Engineer: The target is an RNA-binding S4 domain-containing protein from Sphingorhabdus sp.

Target sequence: MPMTAIRIDKLLFFLRIAKSRSLAHSWTYEGHIRVNGRRIEKGSAAVCIGDIVTLPQGEGVLTFKLLAMPLRRGPAIEAKACYQLID

Starting minibinder: QSLRETFEELLRMVERLERLAPNGSRRIRRFFRRARRLLRRLRRARNRRQQRRVLDRIVDLFEDHYDDFPSQEAQDMMNEIIDFMLEQMQ

The two are predicted to dock like this:
Amino acid sequence: MPMTAIRIDKLLFFLRIAKSRSLAHSWTYEGHIRVNGRRIEKGSAAVCIGDIVTLPQGEGVLTFKLLAMPLRRGPAIEAKACYQLID
Amino acid sequence: QSLRETFEELLRMVERLERLAPNGSRRIRRFFRRARRLLRRLRRARNRRQQRRVLDRIVDLFEDHYDDFPSQEAQDMMNEIIDFMLEQMQ
């Protein structure tokens, strides 16, 4: 059965945006992540296809729309196929 | 979920993971030896603070060895176990 939602900490790990589940999880405690404009406070916060995720990256901001559910931490090309960057 | 229930469920999940990695590499055998040692410490935790500290060590162990598990089925199980541990640590 296809997954309808994924934990934000697992999502960022699978998309290769975070190098570990623990790092992604800590970003939620730091209050840096928004989903559909709302600040999230838990690494377990659910993200669905179509959601827009915003987080700091370097000195800028990374914003993306989830297009497909990543099912594993695969190669970068597989991960990039799952989301669309938003300027 | 009580301290004992957390330990018992984690033990069952780790045992299931071990069955998914038969004839494992030397690194995988070391992983399970370390995991069993940490599970024994987890069983002896007397409160949530102690439990959280041991779970944190187990998560580190899982992350350090994630790429040592070549099958997708084993990696899926590792992520399920990490999901469980992170939920218990909240």

Analyst: Nothing here is measured; the structures and the effects on binding are all computed predictions.

Engineer: The first mutant changes binder Asn79 to Asp, in helix 4. The asparagine rests against target Phe14 and hydrogen-bonds to target Arg21. What happens?

Analyst: It ranks far better and becomes the running best. Asp79 keeps the Phe14 contact without the hydrogen bond, and binder Tyr66 gains contact with target Arg73. Negative charge probably suits the nearby target Lys10 and Arg21.

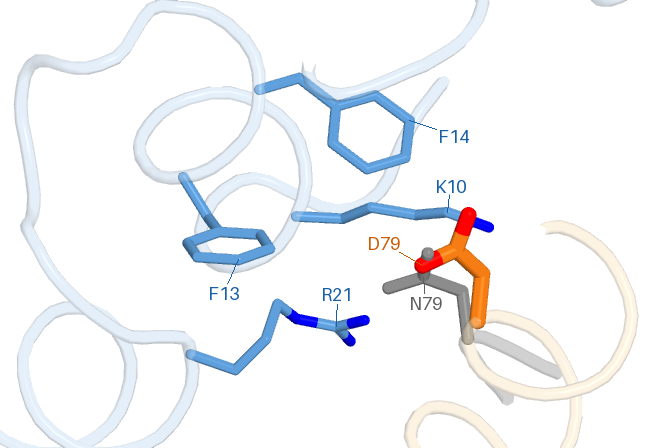
Asn79 to Asp, with the old side chain gray, the new one orange, and target Lys10, Phe13, Phe14 and Arg21 blue. Here and below, any dashes link polar atoms that lie close in one sampled model; only those that persist from model to model count as bonds in the text.

Engineer: And Gln72 to Leu, in the same helix? The glutamine only grazes target Arg72.

Analyst: That ranks worse, so Gln72 stays. Leucine makes the same marginal contact, perhaps burying too little to justify a hydrophobic group.

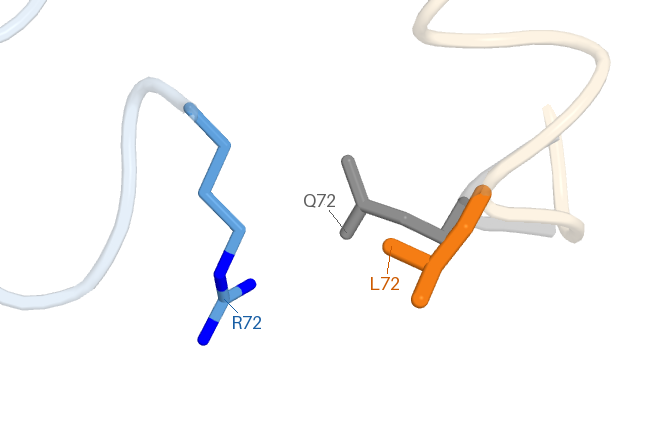
Gln72 to Leu, beside target Arg72.

Engineer: In binder helix 3, Glu63 hydrogen-bonds to target Ser22 and the backbone of target Arg21 and Ser22. What about Glu63 to Met?

Analyst: It comes out far behind in the prediction and is dropped. No reliable pose emerges, plausibly because methionine cannot replace the carboxylate's hydrogen bonds.

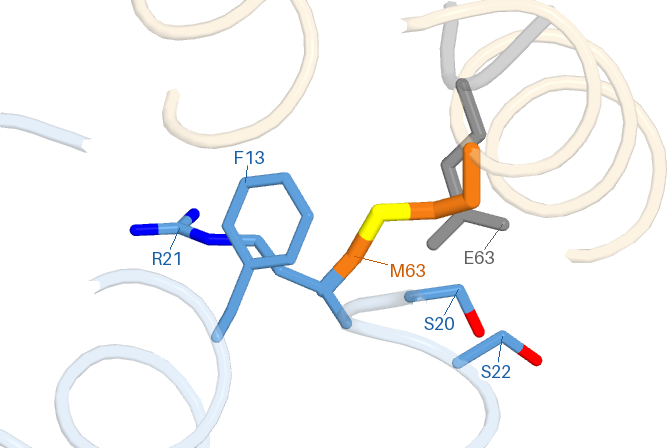
Glu63 to Met, with target Phe13, Ser20, Arg21 and Ser22.

Engineer: Suppose Tyr66 to Glu comes with Asp83 to Trp. Tyr66, in helix 3, lies against target Phe13 and Arg73; Asp83, in helix 4, touches target Arg7 and forms salt bridges with target Lys10 and Arg21.

Analyst: The pair is expected to reduce affinity sharply, and neither is kept. The binder's placement becomes uncertain. Lost aromatic packing, lost charge pairing or both could be responsible.

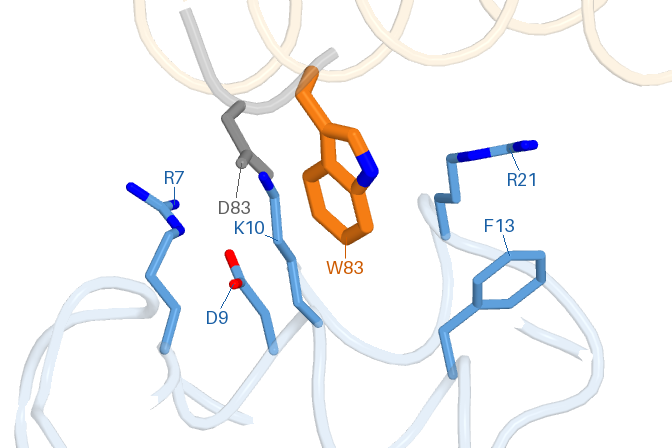
Asp83 to Trp, with target Arg7, Lys10 and Arg21.

Engineer: The binder's terminal Gln90 hydrogen-bonds to target Ser44. How does Gln90 to Tyr fare?

Analyst: It ranks far worse, so glutamine remains. There is no dependable pose, though the ring may fit poorly where the flexible amide bonded.

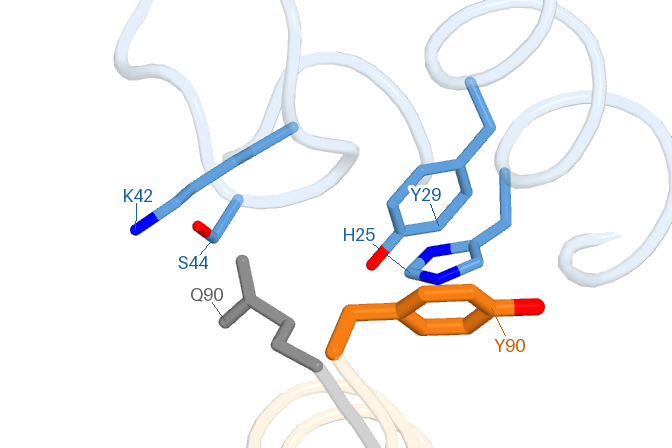
Gln90 to Tyr, overlaid on the earlier pose, with target His25, Tyr29, Lys42 and Ser44.

Engineer: What about Tyr66 to Gln alone, at the contact with target Phe13 and Arg73?

Analyst: The prediction puts it far behind, and tyrosine stays. The mutant cannot be placed confidently, suggesting that the ring helps seat the binder.

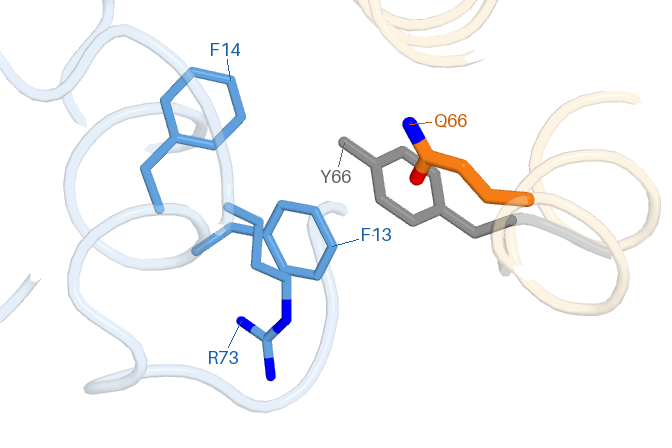
Tyr66 to Gln, overlaid on the earlier pose, with target Phe13, Phe14 and Arg73.

Engineer: Binder Ala35, in helix 2, has no lasting target contact. What does Ala35 to Leu do?

Analyst: A large reduction in affinity is expected, so it is discarded. Leucine makes no lasting contact either, leaving the result unexplained by the interface. Its bulk might disturb the binder's fold.

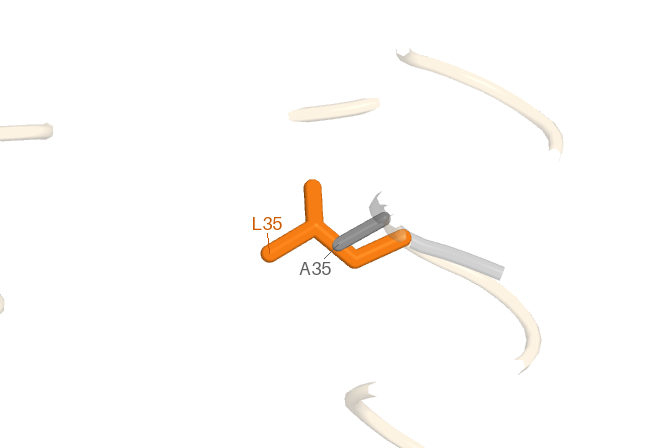
Ala35 to Leu, with no target residue near enough to draw.

Engineer: Back at the hydrogen bond to target Ser44, what about Gln90 to Leu?

Analyst: This ranks far worse and is set aside. Leu90 settles against target Tyr29, while binder Asp79 trades its contact with target Phe14 for a salt bridge to target Arg21. Both replacements suggest that glutamine's polar amide is useful here.

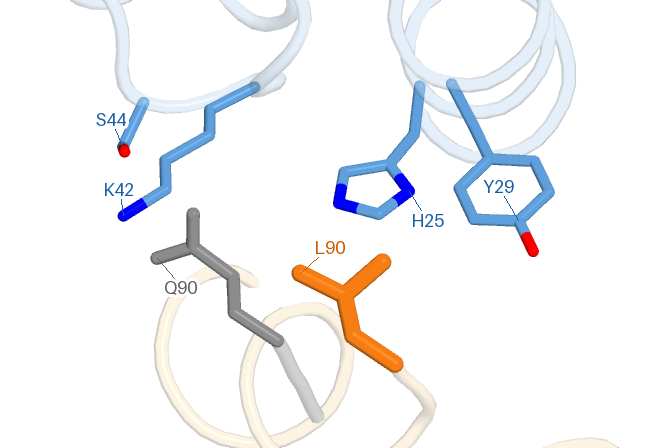
Gln90 to Leu, with target His25, Tyr29, Lys42 and Ser44.

Engineer: And Glu63 to Asp, where the glutamate hydrogen-bonds to target Arg21 and Ser22?

Analyst: It comes out ahead and is the new running best. Asp63 preserves those bonds and adds packing against target Ser20 and Arg21. Target Ser22 also gains a contact with binder Val59 and a hydrogen bond with binder Asp60. The shorter acid may draw helix 3 closer.

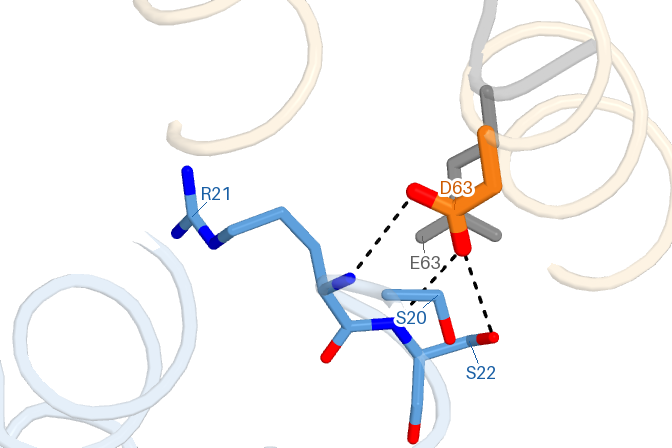
Glu63 to Asp, with target Ser20, Arg21 and Ser22.

Engineer: Now Asp63 to Asn with Glu87 to Gln. Asp63 holds target Ser20 through Ser22, and Glu87, in helix 4, forms a salt bridge with target Arg7.

Analyst: Together they rank far worse, so both acids stay. The pose is unresolved. Amides keep the shapes but remove the charges, so charge probably matters at one or both sites.

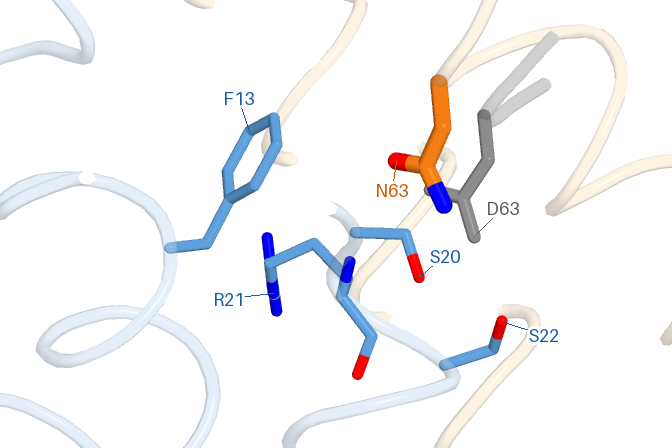
Asp63 to Asn, with target Phe13, Ser20, Arg21 and Ser22.

Engineer: What of Tyr66 to Glu with Ile82 to Val? The tyrosine meets target Phe13 and Arg73, and the isoleucine, in helix 4, leans on target Arg21.

Analyst: That mutant falls far behind and is dropped. It has no trustworthy pose. Losing the ring could be enough, as with glutamine there; the valine's effect cannot be separated.

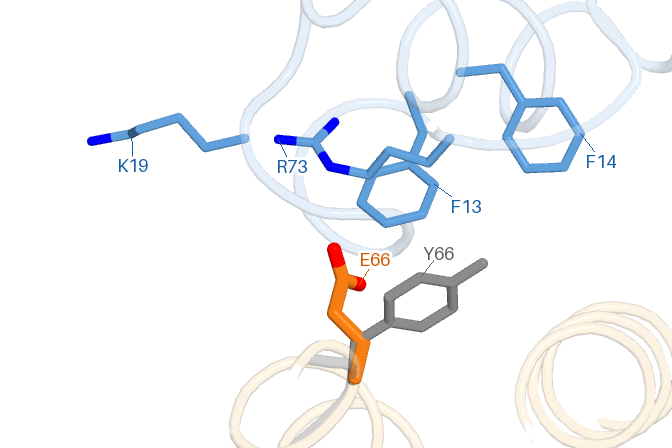
Tyr66 to Glu, overlaid on the earlier pose, with target Phe13, Phe14, Lys19 and Arg73.

Engineer: Binder Asp56, in helix 3, makes no consistent target contact. How about Asp56 to Arg?

Analyst: It is expected to enhance affinity and joins the running best. Arg56 finds no consistent partner either, and binder Val59 loses its contact with target Ser22. The contacts do not explain the gain.

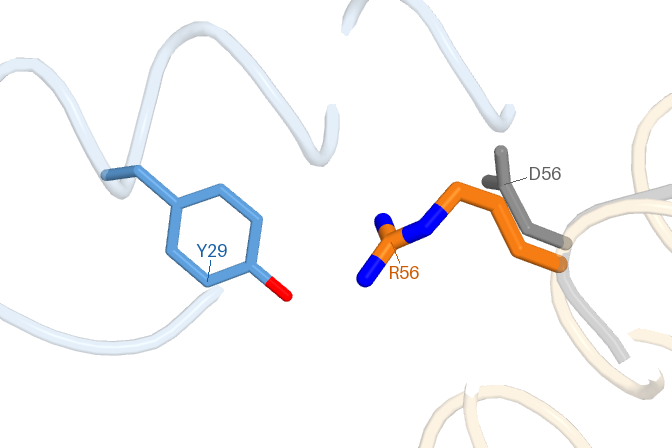
Asp56 to Arg, with target Tyr29.

Engineer: And Tyr66 to Phe, at the ring lying against target Phe13 and Arg73?

Analyst: It ranks far worse, so tyrosine is retained. Phe66 keeps Phe13 but loses Arg73. Binder Asp79 gains a salt bridge with target Arg21, while binder Asp83 stops packing against target Lys10. A ring alone seems insufficient; the hydroxyl may help engage Arg73.

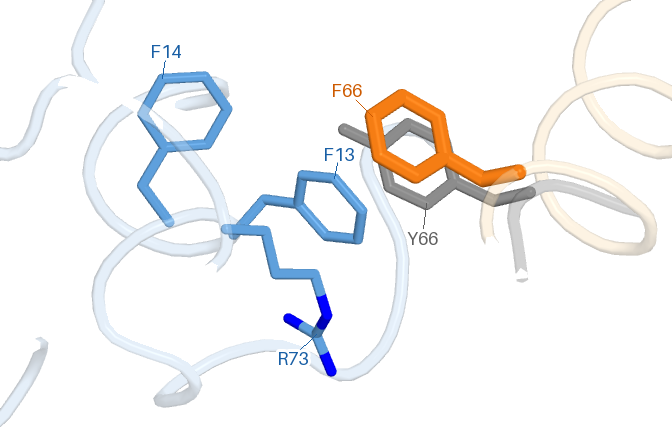
Tyr66 to Phe, with target Phe13, Phe14 and Arg73.

Engineer: Near the end of binder helix 4, Met89 has no stable target partner. What does Met89 to Ile give?

Analyst: The ranking is about level, and methionine stays. Ile89 just brushes target His25, probably too lightly to matter.

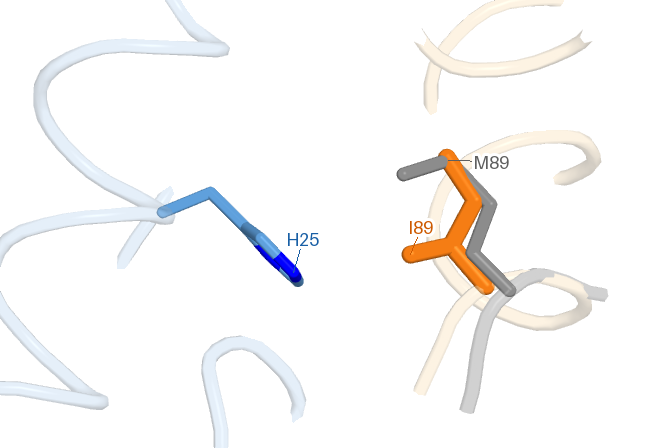
Met89 to Ile, beside target His25.

Engineer: What about Ser71 to Thr, at a binder loop position without sustained target contact?

Analyst: Predicted affinity is essentially unchanged, and the running best stands. Threonine also stays clear of the target, so its extra methyl likely adds little.

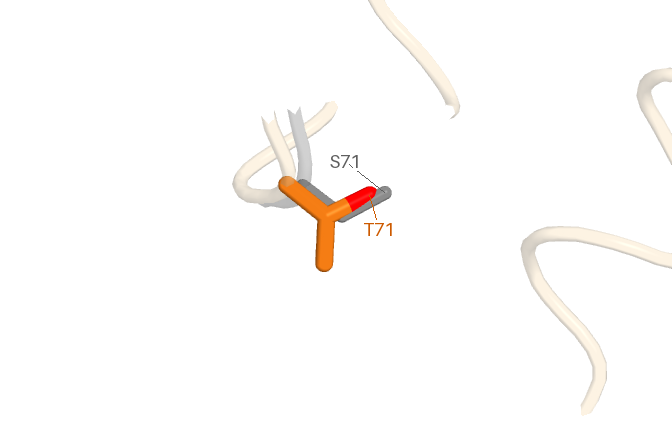
Ser71 to Thr, with no target residue within drawing range.

Engineer: And Ala21 to Thr, in another binder loop, likewise without regular target contact?

Analyst: It comes out roughly even and is not adopted. Threonine gains no partner, and the loop appears to tolerate either residue.

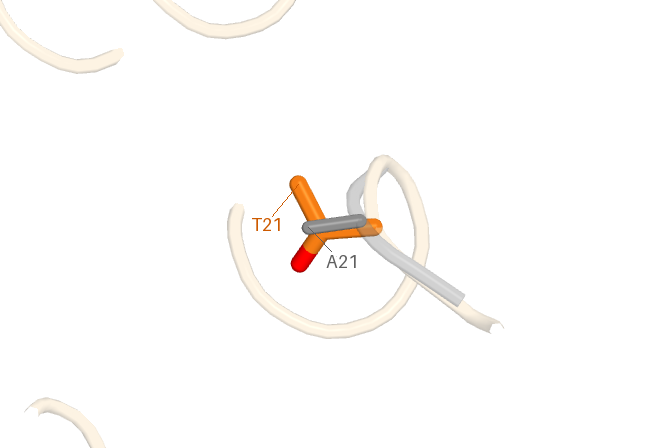
Ala21 to Thr, with no target residue close enough to show.

Engineer: How about Asp60 to Gln with Glu87 to Asp? Asp60, in helix 3, hydrogen-bonds to target Ser22, and Glu87 pairs with target Arg7.

Analyst: The mutant ranks better, and both changes are kept. Gln60 only skims Ser22, Asp87 retains the salt bridge, and binder Asp83 gains a backbone hydrogen bond with Arg7. The shorter acid may bring helix 4 closer, but neither change can be credited alone.

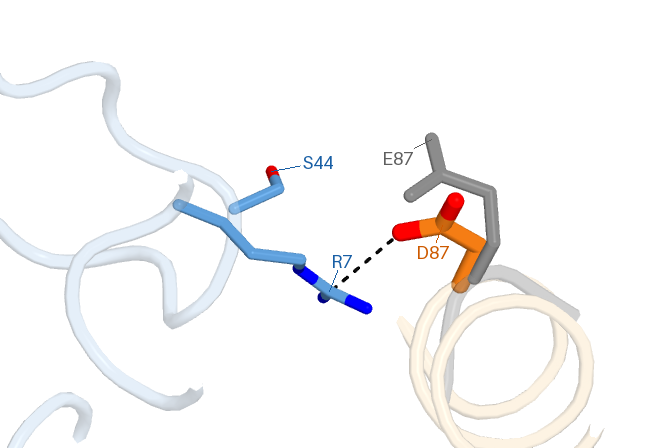
Glu87 to Asp, with target Arg7 and Ser44.

Engineer: Which design is best overall?

Analyst: The one carrying Asn79 to Asp, Glu63 to Asp, Asp56 to Arg, Asp60 to Gln and Glu87 to Asp. It ranks far better than the start, with a confidently predicted interface.

Final sequence: QSLRETFEELLRMVERLERLAPNGSRRIRRFFRRARRLLRRLRRARNRRQQRRVLRRIVQLFDDHYDDFPSQEAQDMMDEIIDFMLDQMQ

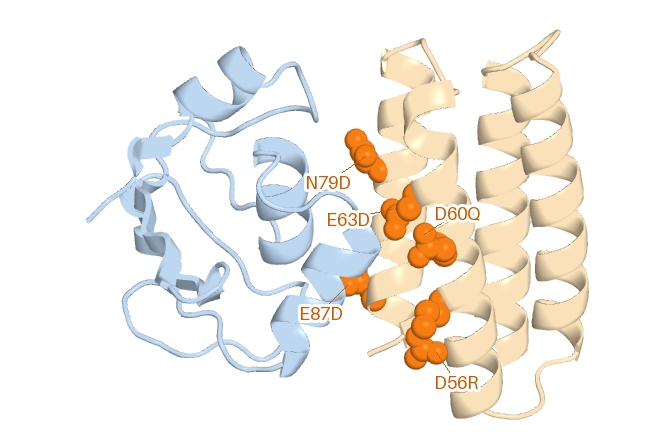
The final complex, with the target pale blue, the binder pale orange and side chains that differ from the start as orange spheres.

Engineer: What does this target want from a binder?

Analyst: The predictions favor an acidic face on helix 4, with binder Asp79, Asp83 and Asp87 toward target Arg7, Lys10 and Arg21. On helix 3 they favor a short acid, Asp63, bonding to target Arg21 and Ser22, and tyrosine specifically at 66, against target Phe13 and Arg73. Binder Ile82 and Leu86 supply hydrophobic packing against target Arg21 and His25, though neither is changed alone.

They also prefer glutamine to the more hydrophobic replacements at binder positions 72 and 90, although Gln90 is not among the final contacts. They argue against replacing Tyr66, removing the acid at 63 or enlarging Ala35 to leucine. Keeping the acids at 83 and 87 looks prudent too, but each is removed only alongside another change.